A phenylalanine sits among the strand residues of this site on the C2 tensin-type domain of mouse Tensin-3, offering an aromatic surface with two arginines nearby. The binder is a nanobody (VHH). All structures here are computed, and every effect on binding is read from the modelled interfaces, not measured.

Target sequence: TSPLFLHFVIMHGVPSFDTGGACRPFLKLYQAMQPVYTSGIYNVGSENPSRIRIAIEPAQLLKGDIMVKCYHKKFRSATRDVIFRLQFHTGAVQGYGLLFGKEELDSACKDDRFPDYGKIELVFSAT

Starting nanobody: QVQLVESGGGLVQPGGSLRLSCAASGFSVNKYFMNWVRQPPGKGLEWVSDILPRVNYKTYADSVEGRFTIIRDNDKKMVYLQMTSLKTEDTAVYYCARGPPAYVDDSSLSNLEYEGQGTQVTVSS

Backbone model:
Amino acid sequence: TSPLFLHFVIMHGVPSFDTGGACRPFLKLYQAMQPVYTSGIYNVGSENPSRIRIAIEPAQLLKGDIMVKCYHKKFRSATRDVIFRLQFHTGAVQGYGLLFGKEELDSACKDDRFPDYGKIELVFSAT
Amino acid sequence: QVQLVESGGGLVQPGGSLRLSCAASGFSVNKYFMNWVRQPPGKGLEWVSDILPRVNYKTYADSVEGRFTIIRDNDKKMVYLQMTSLKTEDTAVYYCARGPPAYVDDSSLSNLEYEGQGTQVTVSS
Repeated sequence: TSPLFLHFVIMHGVPSFDTGGACRPFLKLYQAMQPVYTSGIYNVGSENPSRIRIAIEPAQLLKGDIMVKCYHKKFRSATRDVIFRLQFHTGAVQGYGLLFGKEELDSACKDDRFPDYGKIELVFSAT
Repeated sequence: QVQLVESGGGLVQPGGSLRLSCAASGFSVNKYFMNWVRQPPGKGLEWVSDILPRVNYKTYADSVEGRFTIIRDNDKKMVYLQMTSLKTEDTAVYYCARGPPAYVDDSSLSNLEYEGQGTQVTVSS
């Protein structure tokens, strides 16, 4: 099965993890349970955006069993909340995108801070 | 020495078509969010469309979806806006704008860089 470059993780519907409705996400990628990428921490402003588009830079070449785990970095704290966790196998990807609803996301599916209409979209390209 | 030069505007009748061009220099259009933004007469800026870095993933304002198409040509360093089924409400000065390379809040125009004078599109009988 051909590997895929992951370019973006898009959060449709912004989770409410900070006071005032902001969210400070960062994500980690794992391939075969080994960490391969950690993003910077983003700060979504106080204006109510409809989505957060997290660039994977450089794009990560992935093959096999992939896990994406996204955290909220608490302000002035060493602790962090899990926003969501998802897993997929690159061999099962048809086309160049994947879309996960709230009910398909670990942690998020039972968390009222994650909007009921929320979705996670992964954007790929071929090698 | 980033430059963005818009062209291709003009006068068209409702229902007509027009293709706007944005000639970019000083950077790779593939490495940045590239945007079209417009300013209708007497109104503020209105976001129209963007295309993501490195992938052919495009988004549009509700008011233009299905009628406008953003196109990026990396080799020619061009970004286009193909407009069809034009309406009088589409009358505006259209600007090409460079977004950041990594993260964009899709509800904010403040992170966009405008370098050109824009190109006037007038849709009128």

Numbering is sequential along each chain and follows no antibody scheme. In the starting model, binder Phe33, Leu52, Pro53 and Val55 gather around that phenylalanine, target Phe8. Binder Arg54 reaches target His7 and Glu57, while binder Tyr57 lies across target Ile10, Glu121 and Val123. Of the two target arginines, Arg53 pairs with binder Asp50, and Arg51 meets binder Thr59 and Asp106. Each round edits the incumbent, the best nanobody so far.

## Round 1

Changing leucine 52 to phenylalanine is predicted to diminish binding. The ring keeps leucine's contacts with target Phe8 and Arg53 and adds Ile10, but binder Arg54 loses its packing on target His7 and its hydrogen bond to the Ile56 backbone. The extra bulk may displace its neighbours.

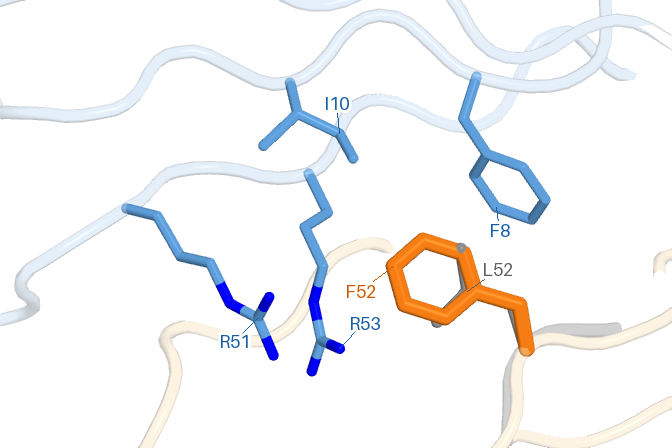
Leucine 52 (gray) to phenylalanine (orange), with target Phe8, Ile10, Arg51 and Arg53 in blue. In every panel, a dashed line is a polar contact in that particular model; the text follows the consensus of the predictions, so the two can differ.

## Round 2

Arginine 54 to glycine ranks worse than the incumbent. Arginine forms hydrogen bonds to target His7 and the Ile56 backbone, plus a salt bridge with Glu57. Glycine only grazes His7, and the pose shifts, suggesting that the long, charged side chain helps position the nanobody.

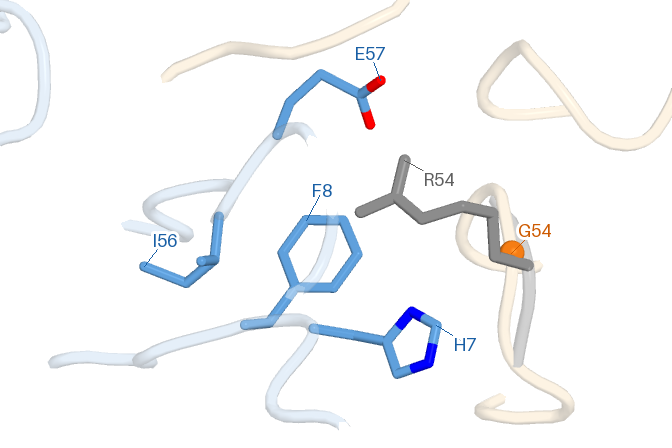
Arginine 54 to glycine, with target His7, Phe8, Ile56 and Glu57.

## Round 3

Proline 101 to glycine is predicted to boost binding and is carried forward. Neither residue makes a consistent target contact. Elsewhere, target Arg51 trades its salt bridge with binder Asp106 for one with binder Asp50 and gains a hydrogen bond to binder Ser107. A more flexible backbone may let the loop settle differently.

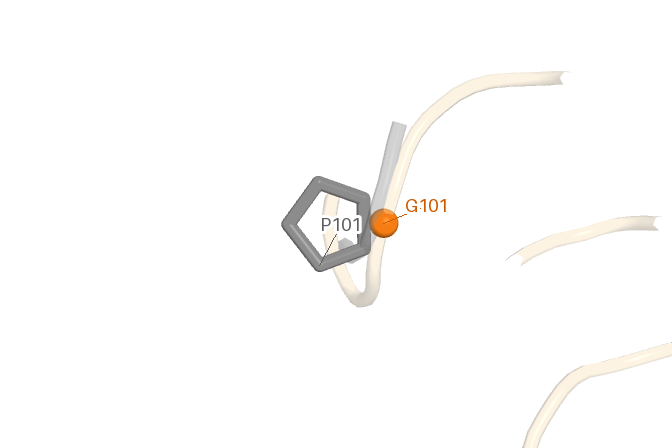
Proline 101 to glycine, with no target residue near enough to draw.

## Round 4

With phenylalanine 33 changed to tryptophan, the design ranks far worse. In the incumbent, the phenyl ring rests against target Arg53. The variant has no reliable pose, so crowding by the larger indole is only a guess.

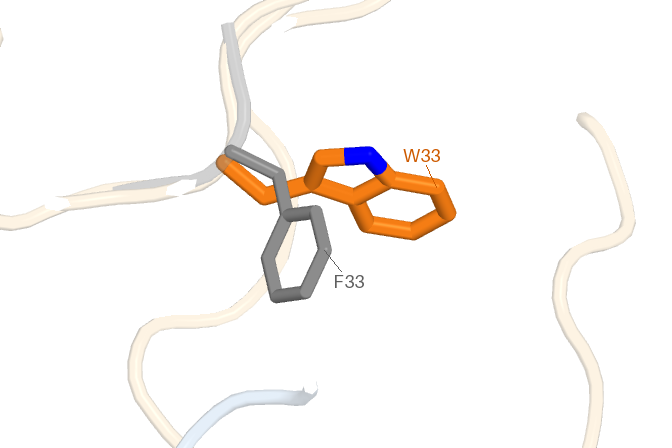
Phenylalanine 33 to tryptophan, with the old binder laid onto the new pose and no target residue in range.

## Round 5

Aspartate 106 to tryptophan is predicted to be deleterious. Aspartate lies against target Pro49, whereas tryptophan touches and hydrogen-bonds to target Ser50. The loop gains other contacts, but binder Ser107 loses its bond to target Arg51, and the rearrangement appears to cost more than it returns.

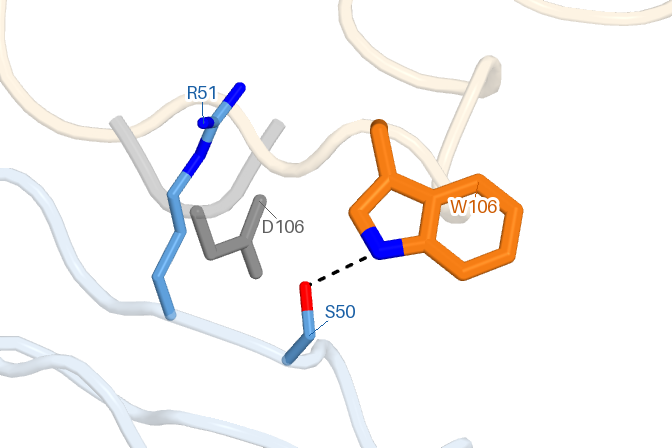
Aspartate 106 to tryptophan near target Ser50 and Arg51, with the old binder laid onto the new pose.

## Round 6

Threonine 59 to tryptophan is predicted to diminish binding sharply. The indole spreads over target Ile10, His12 and Arg51, but threonine's hydrogen bond to Arg51 disappears, and binder Tyr57 loses contact with Ile10. The ring seems to sacrifice a polar contact while intruding on the tyrosine's space.

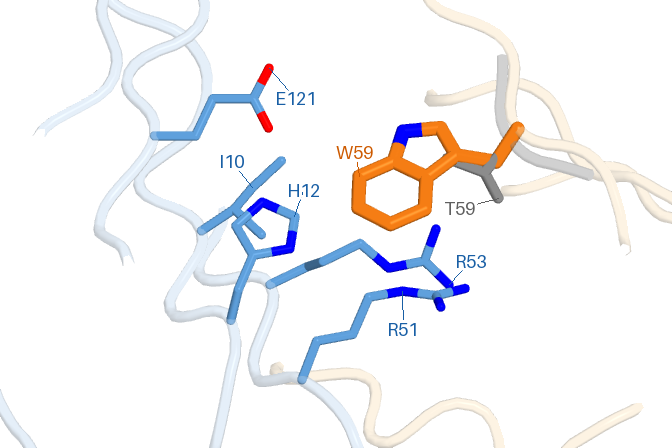
Threonine 59 to tryptophan, with target Ile10, His12, Arg51, Arg53 and Glu121.

## Round 7

Arginine 54 to glycine, now on the Gly101 background, ranks far worse. The edit removes the side chain that engages target His7 and Glu57, and the complex can no longer be modelled with confidence. As in round 2, this points to an anchoring role.

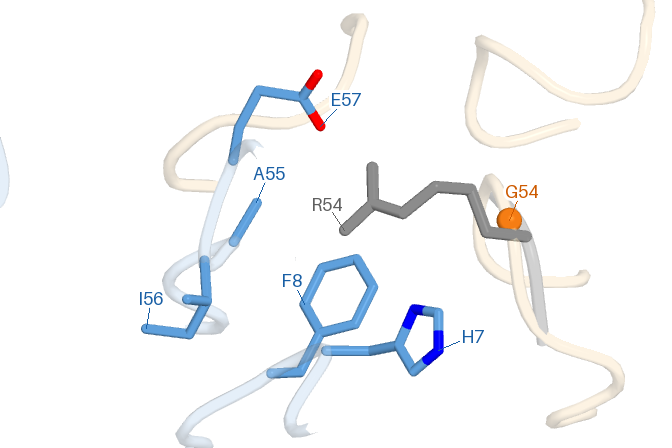
Arginine 54 to glycine, with target His7, Phe8, Ala55, Ile56 and Glu57.

## Round 8

The prediction for alanine 102 to glycine is deleterious. Both residues merely brush target Ala55 and Glu57, with glycine also near Tyr42. The cost may be indirect, since binder Asp50 and Ser107 both lose their polar contacts with target Arg51.

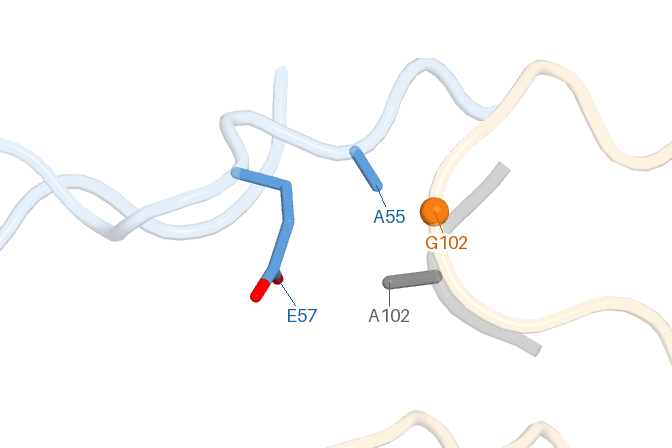
Alanine 102 to glycine, beside target Ala55 and Glu57.

## Round 9

Valine 104 to tyrosine is predicted to be neutral and is not kept. Valine leans on target Tyr42, while tyrosine lies against target Arg53 and forms a backbone-to-backbone hydrogen bond with it. Binder Leu52, Arg54 and Val55 each lose a packing contact, which may cancel the gain.

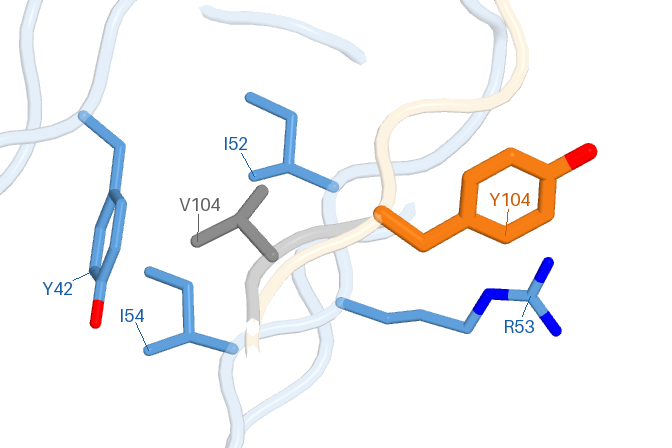
Valine 104 to tyrosine, with target Tyr42, Ile52, Arg53 and Ile54.

## Round 10

Changing alanine 102 to lysine gives a design that ranks worse. A glancing contact with target Ala55 becomes a backbone hydrogen bond, but the new charge forms no salt bridge. As with glycine here, binder Asp50 and Ser107 release target Arg51, a possible source of the penalty.

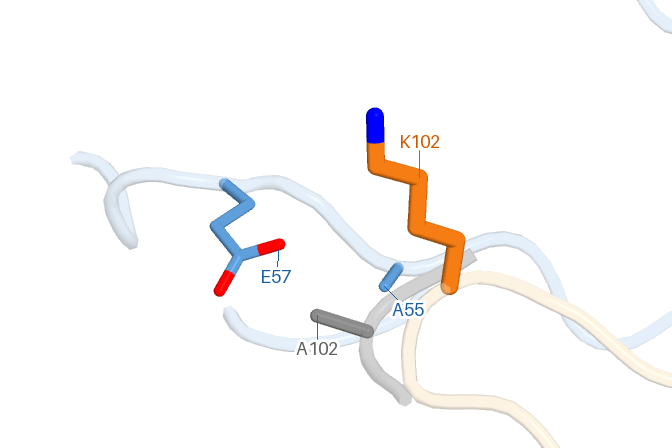
Alanine 102 to lysine, beside target Ala55 and Glu57.

## Round 11

Alanine 102 to tyrosine ranks about level with the incumbent, so alanine stays. The ring settles against target Tyr42 and Ala55, giving packing that the other residues tried here lack. That may offset the lost links from binder Asp50 to target Arg51 and from binder Arg54 to the target His7 side chain.

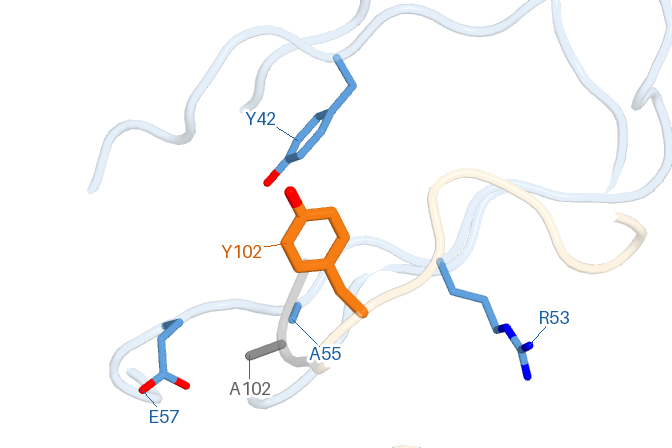
Alanine 102 to tyrosine, with target Tyr42, Arg53, Ala55 and Glu57.

## Round 12

Tyrosine 57 to asparagine is predicted to be strongly deleterious. Tyrosine covers target Ile10, Glu121 and Val123 and hydrogen-bonds to Glu121, whereas asparagine retains only Val123. Binder Arg54 also loses contacts with target His7. The short amide probably lacks both the surface and the reach to span these strands.

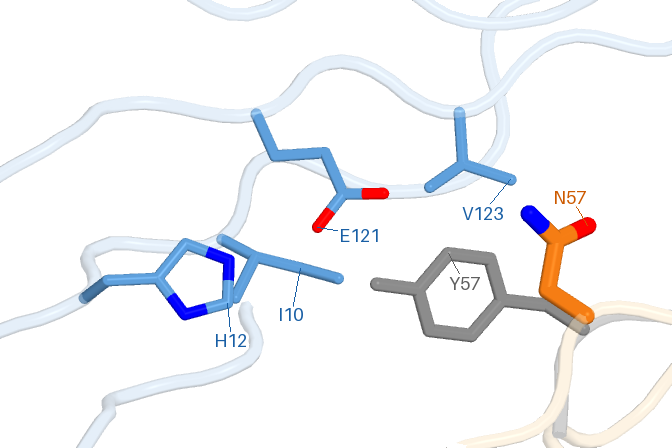
Tyrosine 57 to asparagine, with target Ile10, His12, Glu121 and Val123.

## Round 13

Valine 104 to serine leaves predicted binding about the same, and the incumbent stands. Packing on target Tyr42 gives way to hydrogen bonds with target Arg53, while binder Asp50 and Ser107 let go of target Arg51. With both serine and tyrosine neutral, this position appears tolerant.

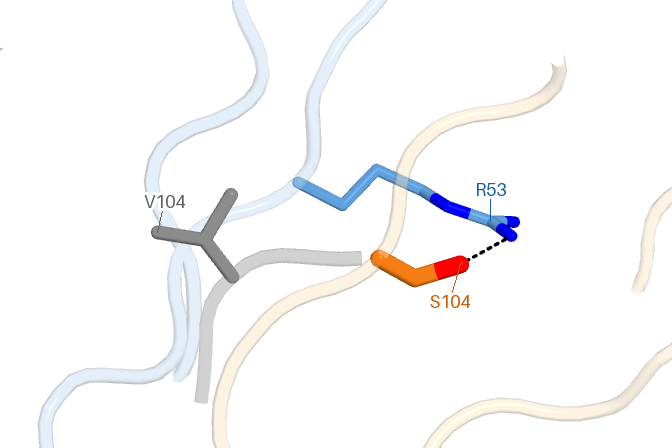
Valine 104 to serine near target Arg53, with the old binder laid onto the new pose.

## Round 14

Threonine 59 to leucine ranks far worse. Leucine touches target Arg51 and Arg53 but has no hydroxyl to bond with Arg51, whose salt bridge moves from binder Asp50 to Asp106. Both replacements at position 59 are larger and lose that hydrogen bond, so size, polarity or both may matter.

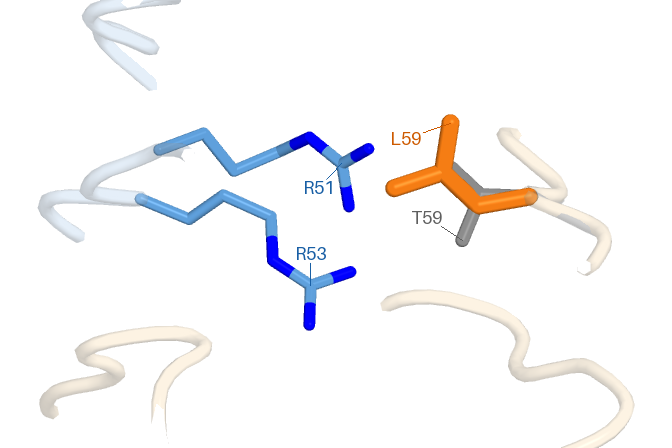
Threonine 59 to leucine, with target Arg51 and Arg53.

## Round 15

Aspartate 106 to phenylalanine is predicted to diminish binding. Contact widens from target Pro49 to include Val44 and Arg51, yet binder Asp50 and Thr59 lose their polar bonds to Arg51. Like tryptophan, this ring may disturb the network around the arginine.

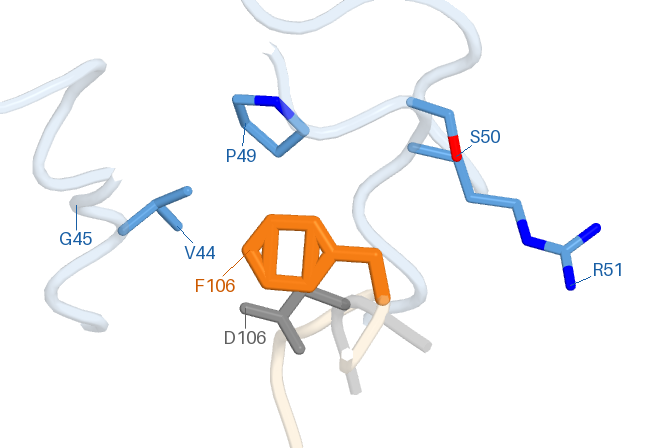
Aspartate 106 to phenylalanine, with target Val44, Gly45, Pro49, Ser50 and Arg51.

## Round 16

Leucine 52 to tryptophan is predicted to be highly deleterious. Leucine fits against target Phe8 and Arg53, while the variant yields no trustworthy pose to inspect. Taken with round 1, this suggests limited room for an aromatic side chain.

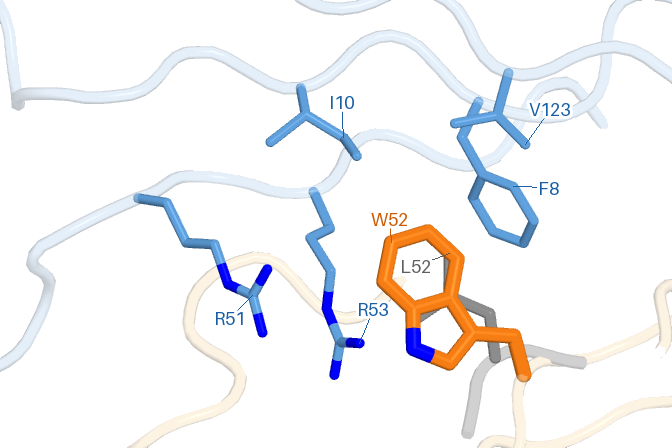
Leucine 52 to tryptophan, with target Phe8, Ile10, Arg51, Arg53 and Val123.

## Round 17

Phenylalanine 33 to threonine ranks slightly better and joins Gly101 in the incumbent. Threonine only skims target Arg53, where the ring made firm contact, and binder Ser107 loses its bond to target Arg51. These losses do not explain the small gain, though they suggest the ring is dispensable.

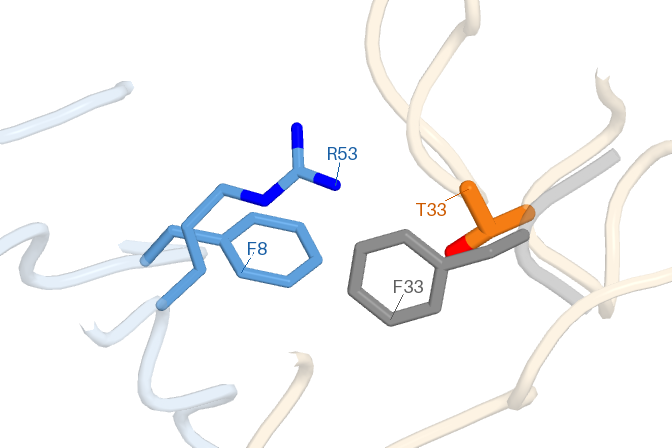
Phenylalanine 33 to threonine, with target Phe8 and Arg53.

## Round 18

Aspartate 106 to threonine is predicted to be beneficial and is kept. In this background, both residues make only faint contact with target Arg51, so the contacts leave the improvement unexplained.

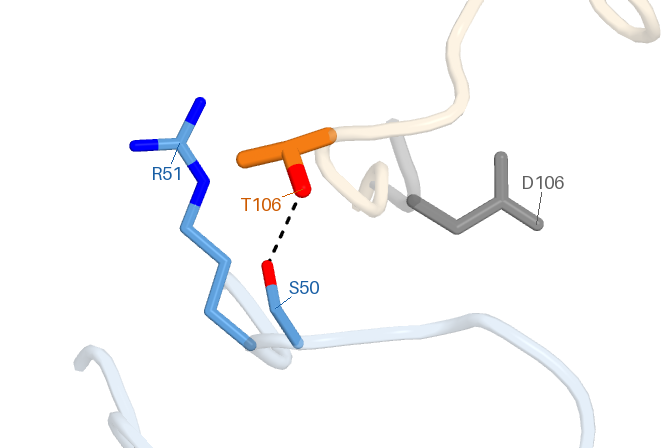
Aspartate 106 to threonine near target Ser50 and Arg51, with the old binder laid onto the new pose.

## What the predictions favor

The best design combines proline 101 to glycine, phenylalanine 33 to threonine and aspartate 106 to threonine. It ranks far better than the start, and its interface is modelled with confidence.

Final nanobody: QVQLVESGGGLVQPGGSLRLSCAASGFSVNKYTMNWVRQPPGKGLEWVSDILPRVNYKTYADSVEGRFTIIRDNDKKMVYLQMTSLKTEDTAVYYCARGPGAYVDTSSLSNLEYEGQGTQVTVSS

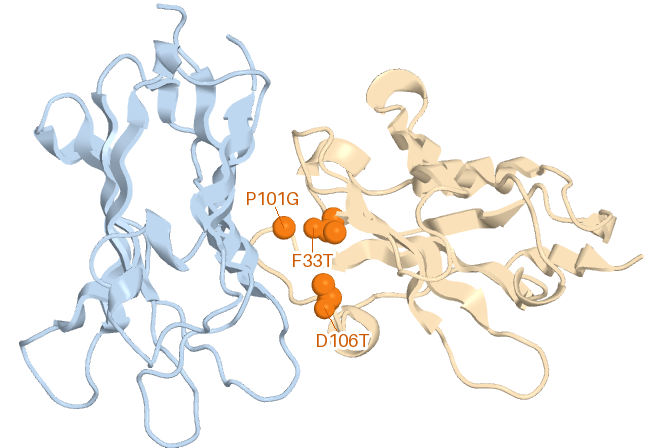
The final complex, with the target in pale blue, the binder in pale orange and the side chains changed from the start as orange spheres.

The predictions favor an interface carried by binder positions 50 to 59. Compact hydrophobic residues, Leu52, Pro53 and Val55, surround target Phe8. Binder Arg54 supplies a long, positive side chain for target His7 and Glu57, and binder Tyr57 supplies a ring for target Ile10 and Val123 with a hydrogen bond to Glu121. Binder Asp50 offers negative charge to target Arg51 and Arg53, while the small, polar binder Thr59 hydrogen-bonds to Arg51.

The predicted gains come from small residues with little direct contact: glycine at binder position 101, threonine at 106 and, slightly, threonine at 33. In the final model, binder Ala102 bonds to the backbone of target Ala55, and binder Tyr103 rests on target Tyr42. Binder position 104 tolerates varied side chains.

The models disfavor aromatics at binder positions 52 and 106, tryptophan at 33, bulky hydrophobic residues at 59, glycine or lysine at 102, and shortening Arg54 or Tyr57. On this target, extra contact from a bigger side chain is not predicted to help when it unsettles the contacts already in place.